The starting design was an 82-residue helical minibinder that sat against a STAS domain-containing protein from Mycobacteriaceae, mainly through its first helix.

Target: MPAEVRACSRHLATVVSVRGEVTAADVDAVVEQVRRFVLPDTAFVLDLSRLTDVAPEGAALLTVIDDDCAAAGVEWALVSGPAAEALLDEPIRDRLLPLVKSVADALHDFADAMTTRRSLLLPMLKRSA

Starting design: SERYRKLYFLFSLLRWMNREWRRRYGGKSEEEVRMMAEVFREFAEKKGMDVREVLEEVLRVAERQGEEENAEFARRLIRALQ

Predicted complex (target, then binder):
């Protein structure tokens, strides 16, 4: 079962899901398909709950997305699953990843962050006057 | 875990504050850094977390990930709260 990448635009975020199997041979292609959805000015959810299997090289999906989001200032969240949990052990262990239980929790967290930043931005703008 | 999510929220806030501050003000004023440190403390406390512990952990993560500008900003916040 080859890996399938699907994207859906939601109010606060782009939700990208990966289903099926990610093999060592196709991990680079999957990473490139997914990272195209890391866009400025919108939050990003990586939903791996539907993966059935993932090679250890699939850890690149997490590290590349984490690095891309940090560089772009993009909020992101990771919905894990049984297959993807194996990736969280060794090469990722020292990273701080935005694990959430569901897409709904991710969207709630993004709304909270947006409200926080909006409340901080107004005072900063007034002081610069 | 809940602690993990709270820590990520605060790290993301630090990254955002540094990016916006540098973009708008150029990183010039110690007074502005102290104000940002007090804001950061307020949000850490709202999440039930100790600001010094949070900043030390965020600093270690930023250093490990090669985020040098965010690591330096974390160091400035730590100094401002001493």
């Amino acid at each position: 079962m080859p890996a399938e990448v699907r994207a859906c635009s939601r109010h606060l975020a782009t939700v990208v899901s990966v289903r099926g199997e990610v093999t060592a041979a196709d991990v680079d292609a999957v990473v490139e398909q997914v990272r195209r959805f890391v866009l400025p000015d919108t939050a990003f959810v990586l939903d791996l709950s539907r993966l059935t299997d993932v090679a250890p090289e699939g850890a690149a999906l997490l590290t590349v997305i984490d690095d891309d989001c940090a560089a772009a200032g993009v909020e992101w969240a990771l919905v894990s699953g049984p297959a993807a949990e194996a990736l969280l052990d060794e090469p990722i262990r020292d990273r701080l990843l935005p694990l959430v239980k569901s897409v709904a929790d991710a969207l709630h967290d993004f709304a909270d962050a947006m409200t926080t930043r909006r409340s901080l931005l107004l005072p900063m703008l007034k002081r610069s006057a | 875990s809940e602690r993990y999510r709270k820590l990520y929220f605060l790290f993301s806030l630090l990254r955002w504050m540094n990016r916006e501050w540098r973009r708008r003000y150029g990183g010039k004023s110690e007074e502005e850094v102290r104000m940002m440190a007090e804001v950061f403390r307020e949000f850490a406390e709202k999440k039930g977390m100790d600001v010094r512990e949070v900043l030390e952990e965020v600093l270690r993560v930023a250093e490990r990930q090669g985020e040098e500008e965010n690591a330096e900003f974390a160091r400035r916040l730590i100094r401002a709260l001493q």

Binder residues Y4, L7, Y8 and F11 on helix 1, with V61 on helix 3, gathered around L96 in a target loop. Farther along, binder W16 and the helix 2 residues M35, V39 and F43 lay against the target's helical stretch from T116 to R127. All structures and outcomes were computed predictions, with nothing measured in a laboratory.

In step 1, the binder substitutions Y4F and Q65R were likely an improvement. Position 4 lost its hydrogen bonds to the target backbone and only grazed L96. R65, however, formed salt bridges with target D66 and D67 that glutamine could not, which may have outweighed that loss and the nearby charge of target R95. This variant became the working design.

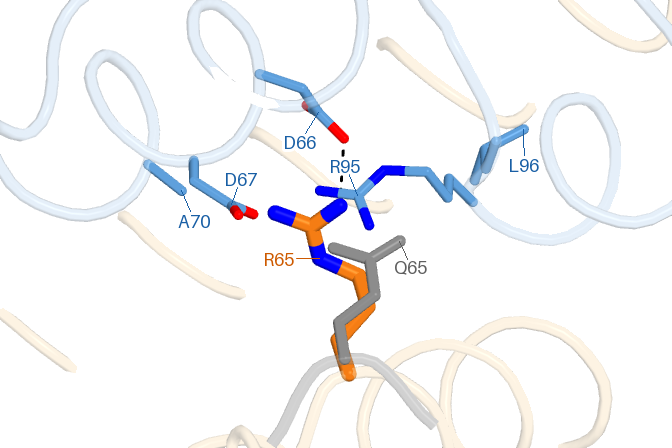
Q65R is shown near target D66, D67 and R95, with the old side chain gray, the new one orange and target residues blue. In every panel, a dashed line is a polar contact in that particular model; some don't hold up in repeat predictions, and the text doesn't count them.

In step 2, with F4Y, affinity was expected to increase greatly. Where phenylalanine had only brushed the target, tyrosine hydrogen-bonded to the backbone of R93 and L97 and packed against both, as well as L96 and L99. The hydroxyl probably anchored the ring against the loop. Y4 was carried forward alongside R65.

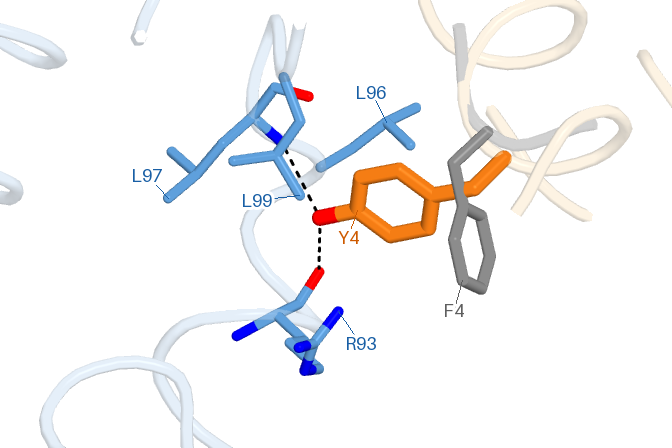
F4Y is shown with target R93, L96, L97 and L99.

When step 3 introduced Y4D, F9Y and R65E into the working design, predicted binding was greatly weakened. The short aspartate touched target L96 but lacked the tyrosine's backbone hydrogen bonds. E65 traded a salt bridge with target D66 for one with R95 and came close to the like-charged D67. New hydrogen bonds from Y9 to target D112 and T116 apparently did not compensate, and the set was dropped.

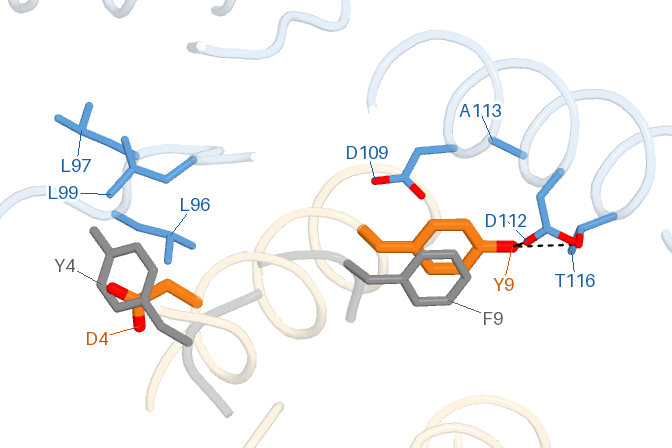
Y4D and F9Y are shown with target L96, L97, D112 and T116.

Step 4, combining Y4I, Y8L and W16Q, was likely a major setback. The three aromatic residues had covered both the target loop and the helix around L120. The variant could not be placed reliably, so its contacts were unknown, but smaller side chains plausibly left both patches poorly filled.

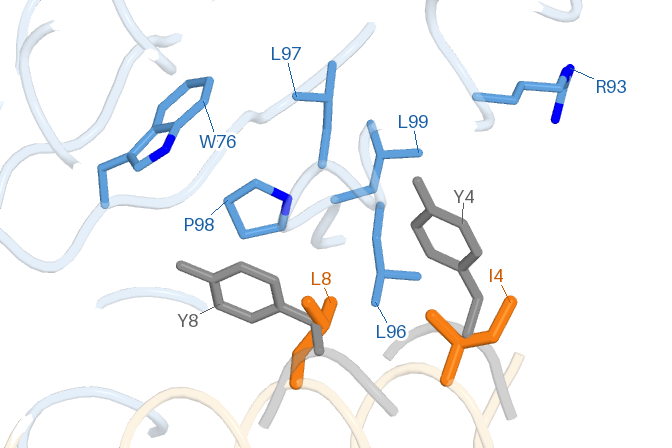
Y8L and Y4I are shown with target L96, L97, P98 and L99.

With F9Y, F11M and R15H in step 5, affinity was predicted to fall sharply. Y9 again bonded to target D112 and T116, M11 kept the contact with target L96, and H15 lost a faint one with target A70. The binder shifted, separating its Y4 from target R93 and its V39 from target L120. No single substitution could be blamed.

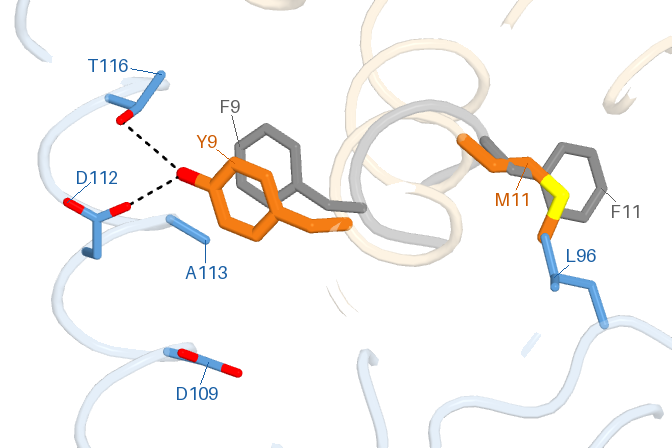
F9Y and F11M are shown with target L96, D112, A113 and T116.

When Y8I, W16K and R65W entered the working design in step 6, modelled binding became much weaker, and no dependable placement emerged. The substitutions removed two packed rings and the arginine that had paired with target D66. A lysine at position 16 might also have been repelled by target R117.

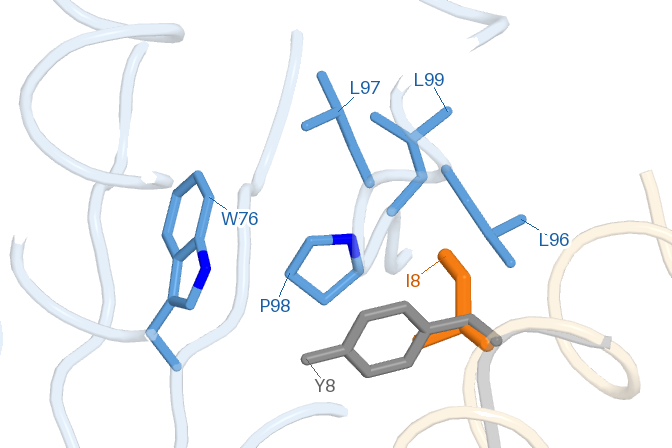
Y8I, overlaid on the earlier design's pose, is shown with target L96, L97 and P98.

In step 7, R5H with R15F was likely a severe setback. Binder R5 had formed a salt bridge with target D109, which a shorter, mostly neutral histidine would struggle to keep, whereas R15 had hardly reached target A70. Loss of that bridge was a possible cause, although the complex was too uncertain to show it.

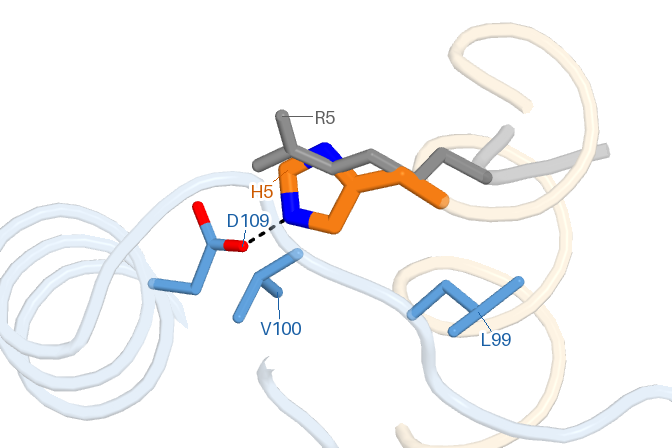
R5H is shown with target L99, V100 and D109.

With S12H alone in step 8, affinity was expected to drop steeply. Serine had hydrogen-bonded to target E75, while histidine merely rested against it. Binder Y8 also lost contact with target L97, and binder W21 with target M124, suggesting that the larger side chain disturbed the seating of helix 1.

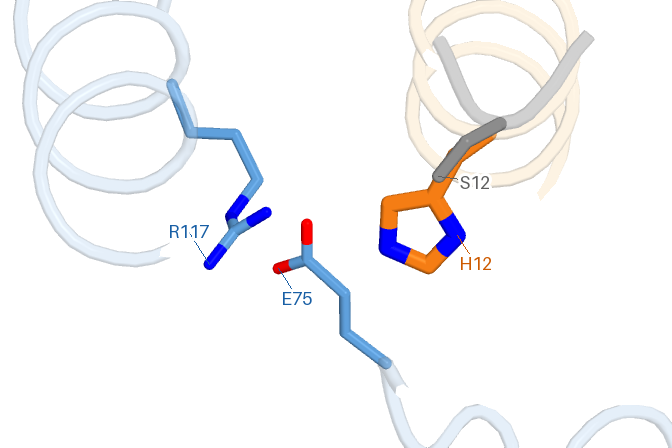
S12H is shown with target E75 and R117.

When R64H was introduced in step 9, predicted binding was essentially unchanged. Histidine gave up arginine's hydrogen bond to the backbone of target D94 but packed against D94 and R95. Either the bond contributed little or the added packing offset its loss. The working design kept R64.

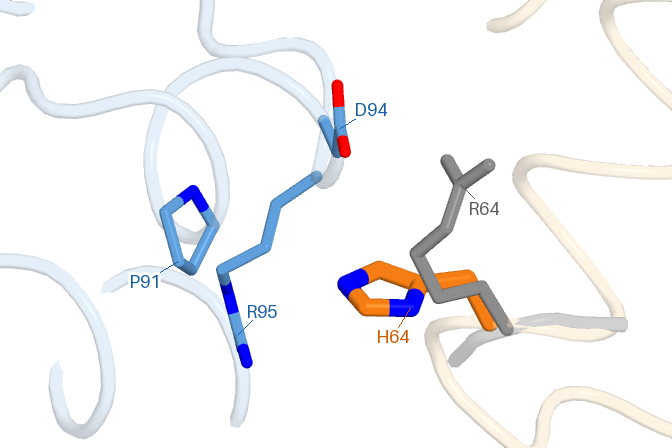
R64H is shown with target P91, D94 and R95.

Step 10, pairing Y25W with E67M, was likely a large setback. Tryptophan kept the tyrosine's contact with target M124 and added S128, while M67, in a binder loop, lost a marginal contact with target A70. Around target M124, binder W16 and M36 replaced W21. These modest changes did not explain the size of the effect.

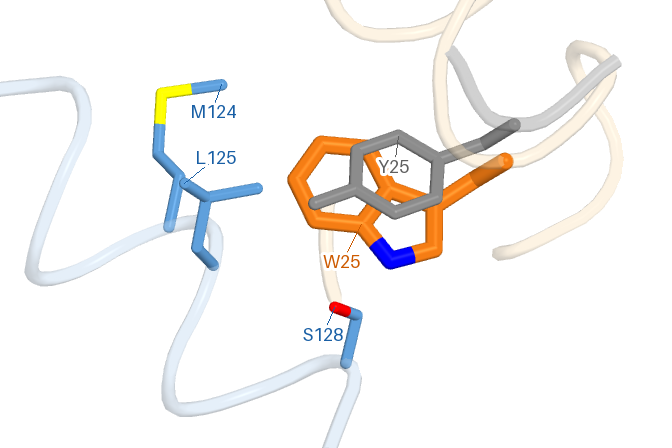
Y25W is shown with target M124, L125 and S128.

With F9Y, E32A and V58L in step 11, affinity was predicted to increase. The substituted positions offered little explanation: Y9 only skimmed target T116, as phenylalanine had, position 32 still made no lasting contact, and L58 just reached target L96. Elsewhere, the backbone of binder S12 gained a hydrogen bond to target R117 and binder R24 settled against target L121, so the benefit may have been indirect. All three substitutions joined the working design.

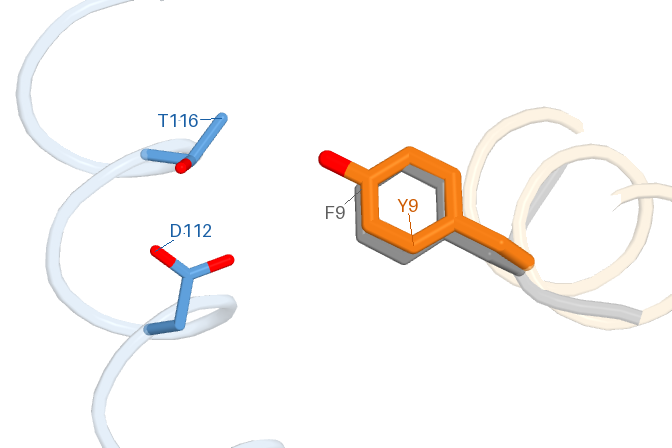
F9Y is shown with target D112 and T116.

When W16I was made in step 12, computed binding was greatly weakened. Tryptophan had spanned target R117, L120 and L121, but isoleucine reached only R117, which also lost its bond to the backbone of binder S12. The broad indole seemed to provide coverage that a smaller hydrophobic group could not.

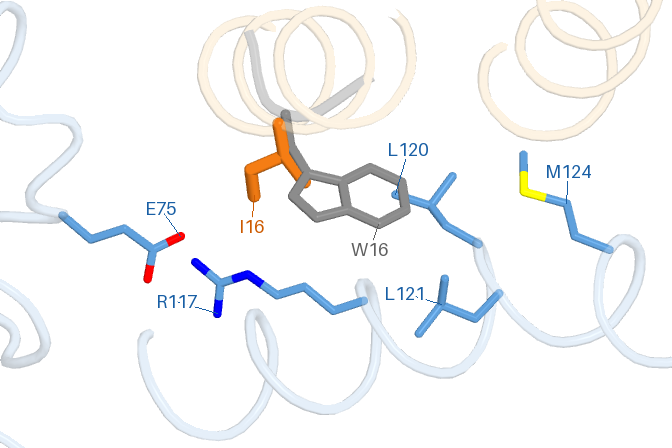
W16I is shown with target R117, L120 and L121.

In step 13, R15K with L58Y was likely a major setback. Both positions lost their light contacts, with target A70 and L96 respectively. Binder Y4 also lost its hydrogen bond to target R93 and its packing against R93 and L97. The bulkier Y58 may have unsettled that region, although its effect could not be separated from that of K15.

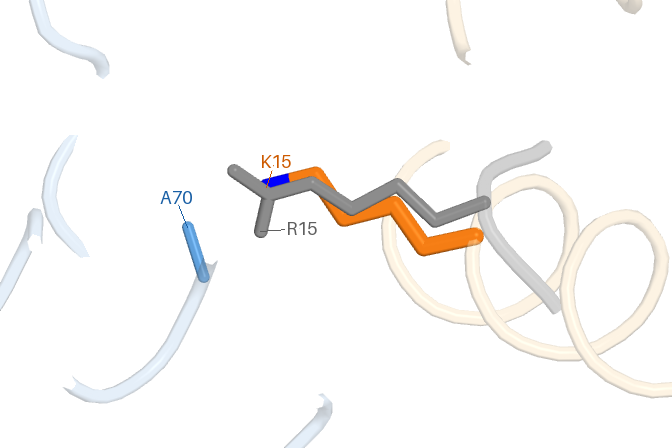
R15K is shown with target A70.

With R15G and V61E in step 14, affinity was expected to decrease sharply, and the binder had no trustworthy position on the target. V61 had lain against target L96, a nonpolar partner poorly suited to a carboxylate. Glycine removed little direct contact but could have destabilized helix 1.

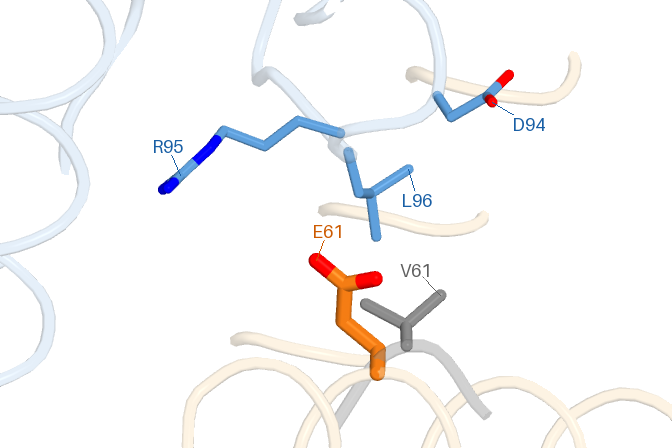
V61E is shown with target D94, R95 and L96.

When step 15 introduced R24Q and M36N, predicted binding stayed about the same. Position 24 loosened its contact with target L121, and binder positions 35 and 36 both lost their packing against target M124. These contacts therefore appeared dispensable, and neither substitution was retained.

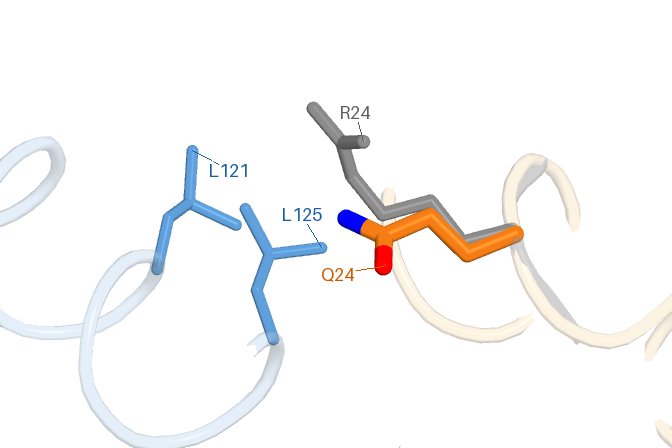
R24Q is shown with target L121 and L125.

In step 16, Y4T with M35D was likely a severe setback. Threonine carried a hydroxyl but seemingly lacked the reach for tyrosine's backbone hydrogen bonds, and it only grazed target L96 and L97. D35 gave up target M124 and formed a salt bridge with R127, which did not rescue the variant.

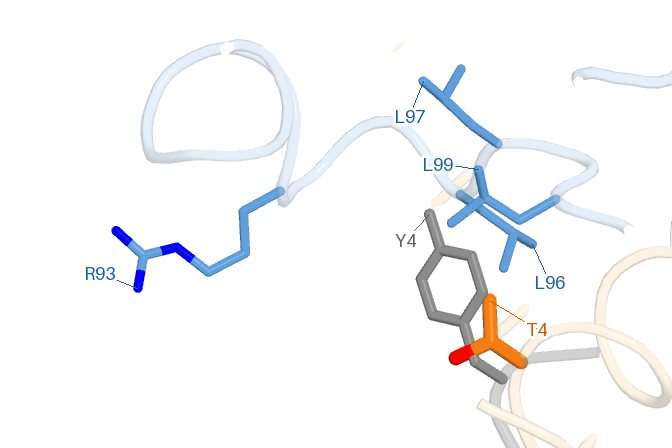
Y4T is shown with target R93, L96, L97 and L99.

The best design overall was that of step 11, which differed from the start by F9Y, E32A, V58L and Q65R. It was predicted to bind far better than the starting design, with a confidently modelled interface.

Final design: SERYRKLYYLFSLLRWMNREWRRRYGGKSEEAVRMMAEVFREFAEKKGMDVREVLEELLRVAERRGEEENAEFARRLIRALQ

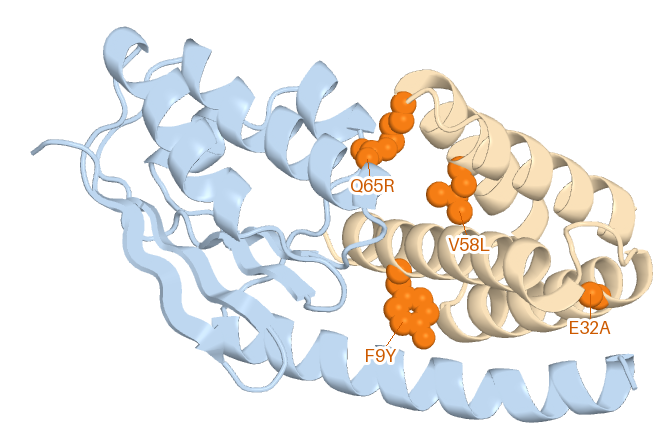
The final complex is shown with the target pale blue, the binder pale orange and side chains differing from the start as orange spheres.

Overall, the predictions favored a binder with an aromatic anchor on each of two target patches. Tyrosine at binder position 4 reached the backbone of target R93 and L97, and tryptophan at position 16 covered target R117, L120 and L121. Between them, a small hydrogen-bonding serine at position 12 suited target E75 and R117. Each of these preferences was supported by a single substitution.

Less direct evidence, from combined substitutions, favored keeping binder Y8, F11 and V61 as a largely nonpolar surface around target L96, with arginines at positions 5 and 65 facing target D109 and D66. Binder R15 also appeared worth keeping despite its scant contact, since every variant that replaced it fared much worse, whereas positions 24, 36 and 64 tolerated the changes tried. The predictions disfavored shrinking the aromatic anchors, removing the Y4 hydroxyl, enlarging position 12 and, less certainly, placing acidic side chains against target L96.